# Side-chain replacements in a minibinder against the RQC P-site tRNA stabilizing factor

The target was the RQC P-site tRNA stabilizing factor from Bacillota, and the binder was a 75-residue minibinder.

Target sequence: MRLDKYLKTARILKRRTVSKELADQQRVYVNGKVAKPSTDVKIGDEIRVLFGYRELSVRVLMLQKQVNKNDAALMFEVLEEKIIKKDAPNNG

Starting binder sequence: HLKVEVKETGNKLMMRAPGFKLVFMRDSDGVAQATIFRDGKPLPYQVDEKASKAEFKKMMKEFKALFLAEARAAQ

Here is the predicted structure of the unmutated complex.
């Protein structure tokens, strides 16, 4: 399944503006590698998403194509969630 | 004793046991998908096919039994 479709279907990202910002901003990683909207996603893959000052890591549990709002959270398992805004950004 | 958590509705089944997870759902198009995970890795027990509600219910019973067998064998 395409990464952009997966993220929309699982409702991990906000619906309408996901694909172009992901590609242009290097904000999504699949299994530790920078991903494109067209990247193929498989069950068991680990996806890391950067939301400005938030970072979310999930494992792909399902590749369902049509999932309602109440069931979208079943498509993934949260591995880690981190808030970046609190950190001092000047340390390299 | 094996500790098993079960969440079940008419369109979904989730099960958890030590080191194991089952996710099974029938989507709005009638596609049923199931996977059993061991330590975060999918096992080769997979479903990805159209199923009626009755067929899905039968599949849920079968996957419950399969999940329990796998989780018990790992003890």
């Amino acid at each position: 399944m395409r990464l952009d479709k997966y993220l929309k279907t699982a409702r991990i990202l906000k619906r309408r503006t996901v694909s172009k910002e992901l590609a242009d901003q290097q904000r999504v990683y699949v299994n530790g590698k920078v991903a494109k909207p067209s990247t193929d996603v498989k069950i068991g893959d680990e996806i890391r998403v950067l939301f400005g000052y938030r970072e979310l890591s999930v494992r792909v549990l399902m590749l369902q194509k049509q999932v309602n709002k109440n069931d979208a959270a079943l498509m993934f398992e949260v591995l880690e969630e981190k808030i970046i805004k609190k950190d001092a950004p000047n340390n390299g | 004793h094996l500790k098993v958590e079960v969440k079940e509705t008419g369109n979904k089944l989730m099960m958890r046991a030590p080191g194991f997870k089952l996710v099974f759902m029938r989507d709005s198009d009638g596609v049923a998908q199931a996977t059993i995970f061991r330590d975060g890795k999918p096992l080769p027990y997979q479903v990805d096919e159209k199923a009626s509600k009755a067929e899905f219910k039968k599949m849920m019973k079968e996957f419950k039994a399969l999940f329990l067998a796998e989780a018990r064998a790992a003890q």

The site on the target combined hydrophobic residues (Ile43, Leu61, Met62, Leu63 and Val67 in loops, Leu74 in a helix) with polar ones: Gln64 and Gln66 in a loop, Asn70 and Asp71 in a helix, and Arg59 and Glu77 in strands. The binder faced it mainly with its second, third and fourth strands.

All structures and binding effects described here were predicted by computation, and none was measured. Each step applied one or two replacements to the incumbent, the best design up to that point, and was judged against it.

## 1. Q33L + T35W

This pair came out far behind in the prediction. On the binder's fourth strand, Gln33 had lain against target Met62, Leu63 and Gln64 and hydrogen-bonded to the Leu63 backbone, while Thr35 touched target Ile43. The variant had no reliable binding arrangement. Leucine cannot make that hydrogen bond and tryptophan may have been too bulky, but their effects were not separated.

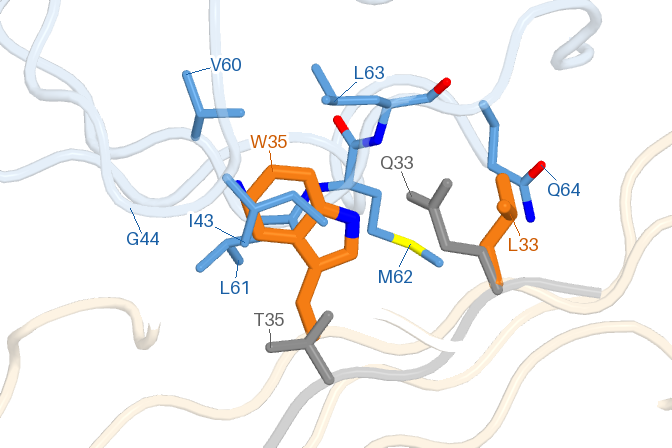
Q33L + T35W laid onto the incumbent's pose, with old side chains gray, new ones orange and target residues, including Ile43, Met62, Leu63 and Gln64, blue. The close-ups each come from a single predicted structure, whose polar contacts are dashed; the description keeps to bonds found in a majority of the models.

## 2. V23P + D27T

Predicted affinity was higher, and the variant became the incumbent. On the binder's third strand, Val23 had contacted target Leu61 and Met62, whereas Pro23 kept only Leu61. Thr27 rested against target Gln64, as aspartate had. Binder Met25 traded side-chain contact with target Gln64 for Leu74, and binder Gln33 gained a hydrogen bond to the Gln64 backbone. The sheet may have settled into a better fit, though neither replacement could be credited alone.

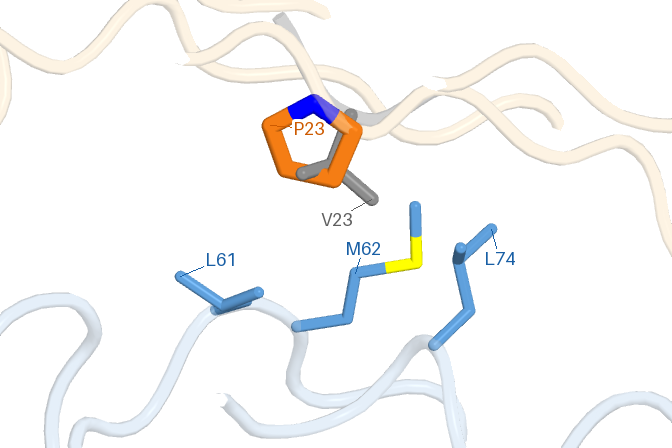
V23P beside target Leu61, Met62 and Leu74.

## 3. P18E + A69E

The two glutamates were predicted to be severely damaging. Neither binder Pro18, in a loop, nor Ala69, in the helix, had made steady contact with the target, so lost contacts did not explain why the variant could not be placed with confidence. A disturbance of the binder's own fold was one possibility.

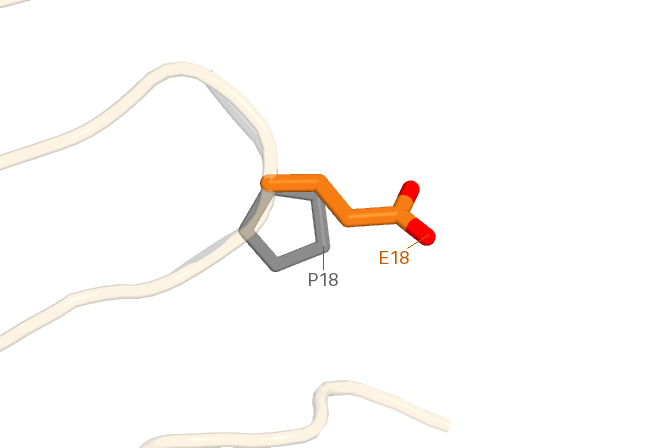
P18E laid onto the incumbent's pose, with no target residue close enough to draw.

## 4. P23V + A32L

Together these replacements were predicted to diminish binding sharply. Binder Pro23 had contacted target Leu61, and Ala32 had only grazed target Gln64; afterwards no dependable complex emerged. Valine at position 23 had been accommodated in the starting design, so suspicion fell on Leu32. Lying between two target-facing positions of the fourth strand, it probably pointed into the binder, where room may have been short.

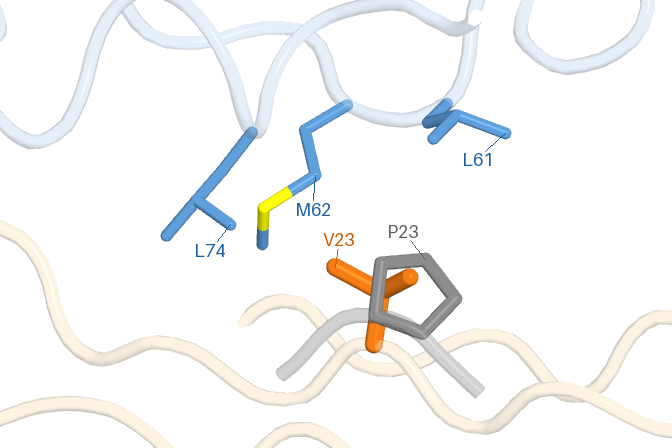
P23V with target Leu61, Met62 and Leu74.

## 5. M14D + F24W

Predicted affinity was much lower. Binder Met14, on the second strand, had leaned on target Leu74, while Phe24, on the third, only brushed target Met62 and Leu74. The variant's placement was uncertain. A carboxylate against leucine would be costly to bury, and tryptophan might have crowded the binder's interior, so either could have been responsible.

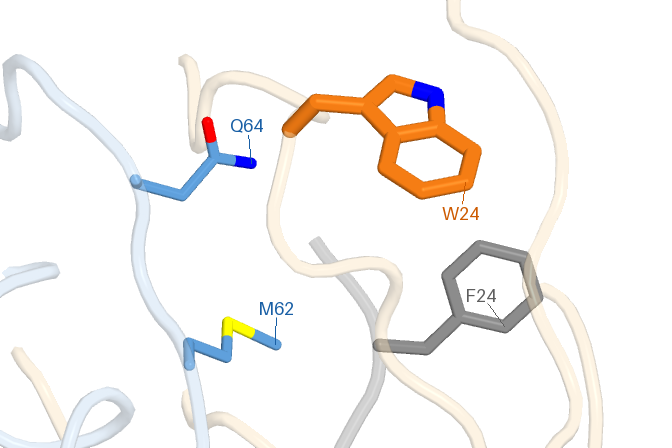
F24W laid onto the incumbent's pose, near target Met62 and Gln64.

## 6. M25Q + A32V

This combination was predicted to destabilize the complex greatly. Binder Met25 had occupied the middle of the site, against target Met62, Val67, Asp71 and Leu74, whereas Ala32 hardly reached the target. No trustworthy binding geometry remained. Glutamine resembles methionine in length, but its polar amide probably suited this largely hydrophobic patch poorly. Enlarging Ala32 may also have contributed, as suspected in step 4.

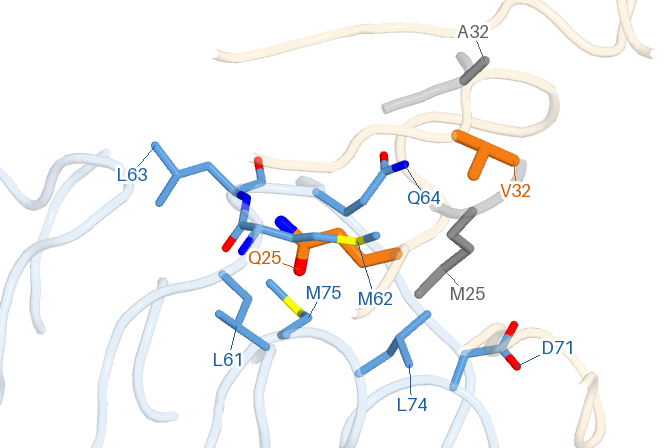
M25Q + A32V laid onto the incumbent's pose, among target residues including Met62, Gln64, Asp71 and Leu74.

## 7. K12H

The histidine variant fell far behind the incumbent in the prediction. Binder Lys12, on the second strand, had formed a salt bridge with target Asp71, hydrogen-bonded to the Asn70 backbone and touched Leu74. His12 kept the Leu74 contact and hydrogen-bonded to Asp71, but lost both the salt bridge and the backbone bond. Lysine's reach and positive charge therefore appeared to matter, since histidine is shorter and mostly neutral.

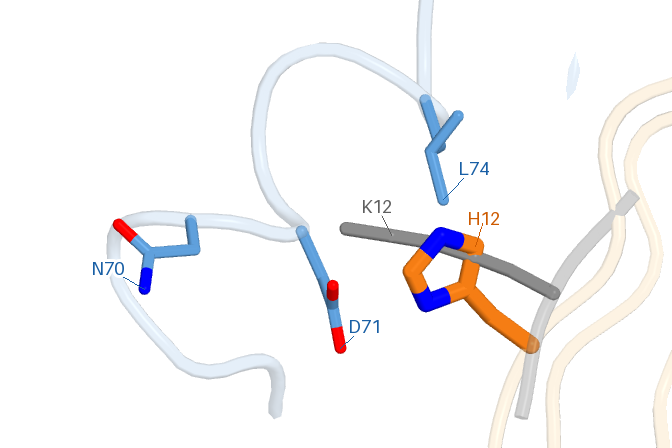
K12H next to target Asn70, Asp71 and Leu74.

## 8. L13F

Phenylalanine here was predicted to be highly damaging. Binder Leu13 had made only glancing contact with target Leu74, yet the variant found no convincing position on the target. The contacts did not account for this. Because its neighbours on the second strand faced the target, residue 13 probably faced inward, where a rigid ring may have fitted badly.

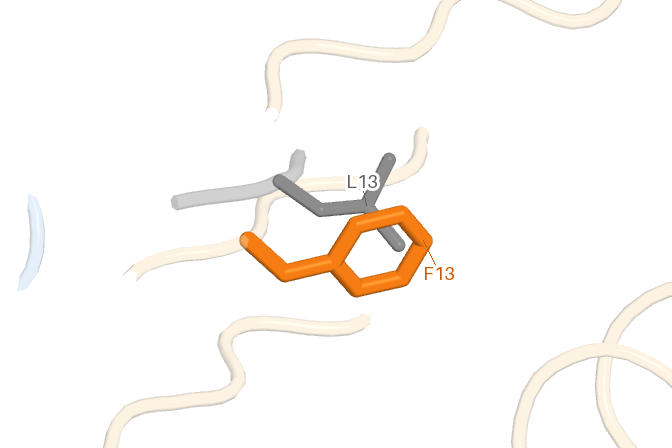
L13F, with no target residue near enough to be shown.

## 9. K21L + V31H

The pair was predicted to boost binding and was carried forward. Binder Lys21, on the third strand, had touched target Leu61 and formed a salt bridge with Glu77; Leu21 retained only the Leu61 contact. Binder His31 preserved valine's hydrogen bond to target Gln64, made through the binder's backbone, and binder Phe37 gained contact with target Arg59. A hydrophobic partner for Leu61 may have outweighed the salt bridge, although His31 could also have contributed.

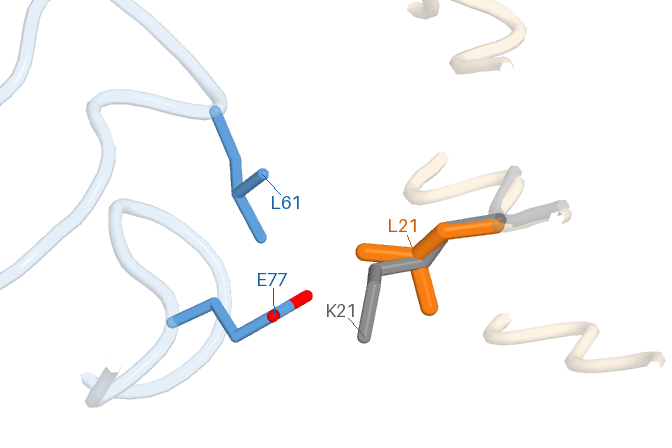
K21L with target Leu61 and Glu77.

## 10. T27N

Asparagine was predicted to stabilize the complex, and this variant took over as incumbent. Binder Thr27 had simply rested against target Gln64. Asn27 kept that contact and added hydrogen bonds to Gln64 and to the backbone of target Gln66. In the adjoining binder loop, Ser28 and Asp29 also gained hydrogen bonds to Gln66. An amide can both donate and accept hydrogen bonds, which plausibly helped organize this polar network.

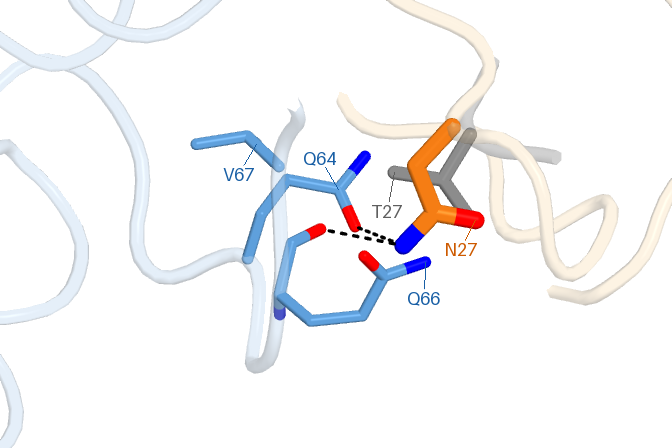
T27N beside target Gln64, Gln66 and Val67.

## 11. Q33H + P42L

With these replacements, predicted affinity was far lower. Binder Gln33 had hydrogen-bonded to the backbone of target Leu63 and Gln64, while Pro42, in a binder loop, skimmed target Ile43 and Gly44. The new complex could not be modelled reliably. As in step 1, the result suggested a need for the glutamine amide, but Gln33 had been replaced alongside another residue both times.

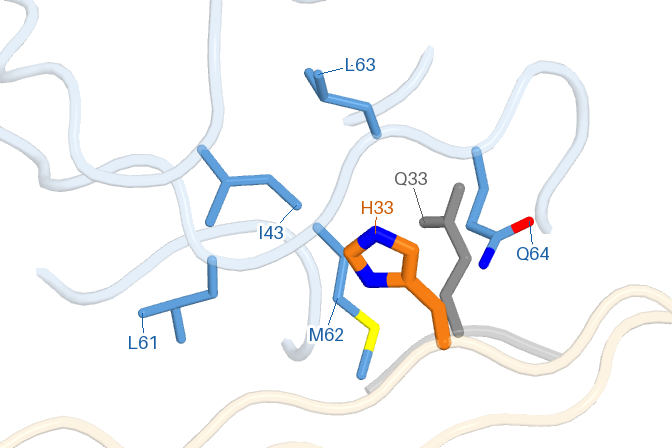
Q33H among target Ile43, Leu61, Met62, Leu63 and Gln64.

## 12. L2I + F24M

The pair was predicted to be tolerated, with no clear gain, so the incumbent stayed. Binder position 2, in a loop, had no steady target contact before or after, and Met24 brushed target Met62 and Leu74 as lightly as phenylalanine had. The aromatic ring thus seemed dispensable when a flexible hydrophobic side chain took its place.

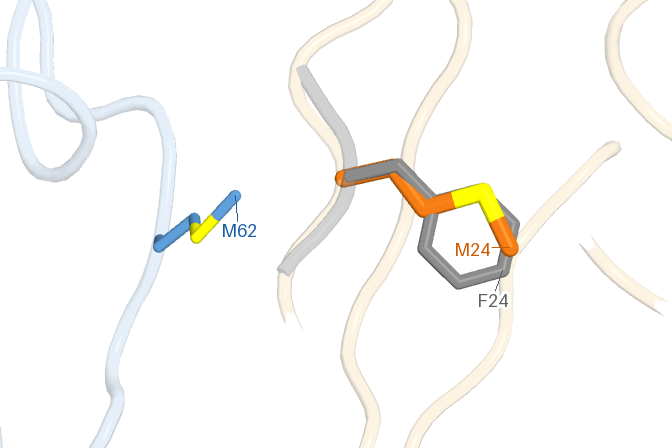
F24M near target Met62.

## 13. L21T + N27D

These replacements were predicted to diminish binding heavily. Binder Thr21 lost leucine's contact with target Leu61 and scarcely reached Glu77. Binder Asp27 still touched target Gln64 but made neither of asparagine's hydrogen bonds, and binder Ser28 and Asp29 let go of target Gln66. A new contact between binder Gln33 and target Met62 did not compensate. Aspartate lacks the amide's donor group, which could explain the lost network, though the missing Leu61 contact may have shared the blame.

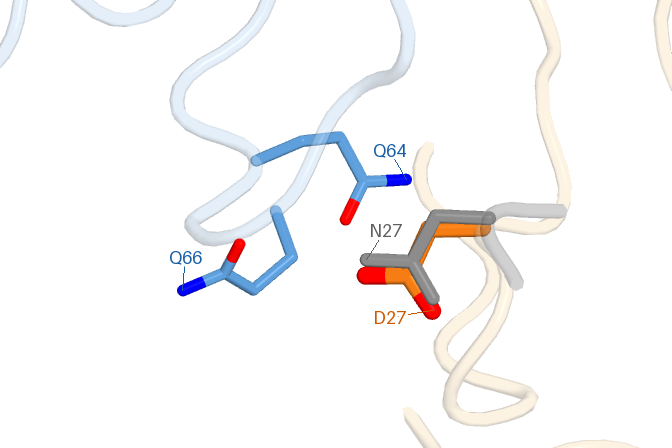
N27D with target Gln64 and Gln66.

## 14. G40P

This variant came out about level in the prediction and was not kept. Binder Gly40, in a loop, had hydrogen-bonded through its backbone to target Arg59. Pro40 only grazed target Gly44 and Arg59, while binder Pro23 gained contact with target Leu74. Either the hydrogen bond was worth little or the new contact offset its loss.

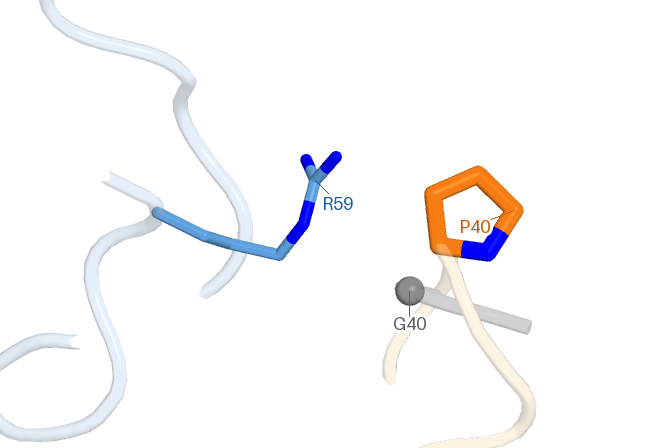
G40P beside target Arg59.

## 15. P23Y

Tyrosine was predicted to destabilize the complex severely. Binder Pro23 had sat against target Leu61, and the variant could not be positioned with any certainty. Both valine and proline had been accommodated here, so the likeliest reading was that a large aromatic side chain did not fit between the third strand and the target.

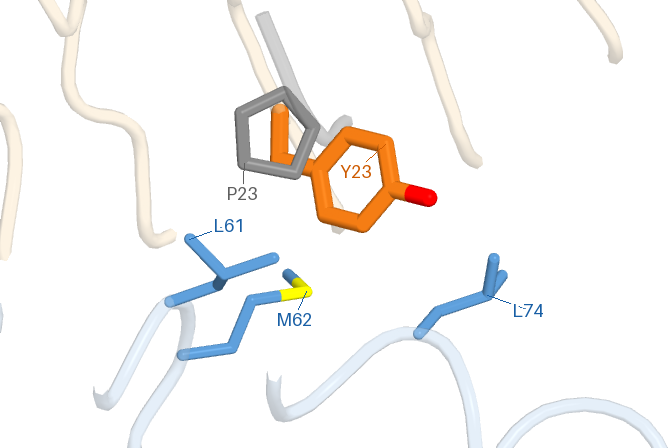
P23Y with target Leu61, Met62 and Leu74.

## 16. R16K + D29E

Predicted affinity was essentially unchanged, and the incumbent was retained. Binder Arg16, on the second strand, had formed a salt bridge with target Glu77, whereas Lys16 made no steady contact. In the binder loop, Glu29 kept aspartate's contact and hydrogen bond with target Gln66, although Ser28 lost its own bond to that residue. The two lost interactions appeared to be secondary.

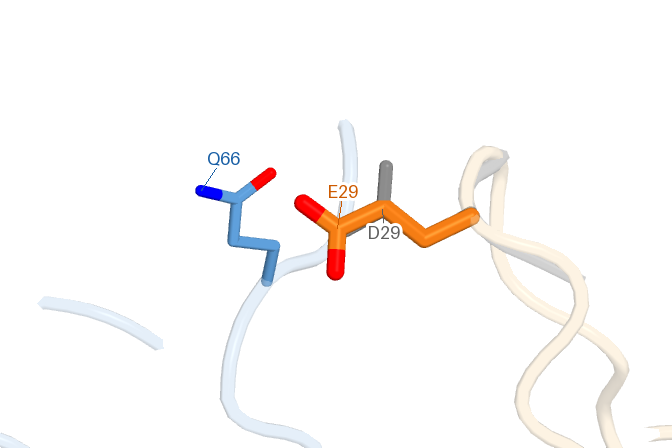
D29E next to target Gln66.

## The final incumbent

The best design was that of step 10, which carried K21L + V23P + D27N + V31H relative to the start. It came out far ahead of the starting design in the prediction, with a confidently modelled interface.

Final binder sequence: HLKVEVKETGNKLMMRAPGFLLPFMRNSDGHAQATIFRDGKPLPYQVDEKASKAEFKKMMKEFKALFLAEARAAQ

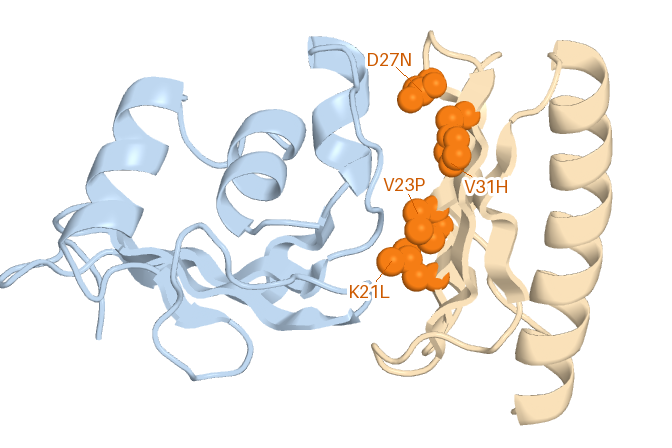
The whole final complex, with the target pale blue, the binder pale orange and side chains that differ from the start as orange spheres.

## What this target wanted from a binder

The predictions favored a sheet with a hydrophobic centre. Binder Leu21, a compact Pro23 and Phe37 covered target Leu61, binder Met14 and Met25 met target Leu74, and binder Thr35 and Phe37 lay against target Ile43. Support for most of these side chains came from paired replacements, and Phe37 was never varied.

Around that centre, the predictions favored specific polar partners. Single replacements supported a long, positive lysine at binder position 12 for target Asp71, and asparagine at 27 for target Gln64 and Gln66. Glutamine at 33, bonded to the target backbone, probably mattered too. Salt bridges to target Glu77 seemed expendable.

The clearest things to avoid were histidine at binder position 12 and aromatic bulk at 13 or 23. Paired replacements also cautioned against polar residues at 14 and 25, threonine at 21, aspartate at 27, larger side chains at 32 and 35, and glutamates at 18 and 69. Several of these positions hardly contacted the target, suggesting that predicted binding also depended on preserving the fold behind the interface.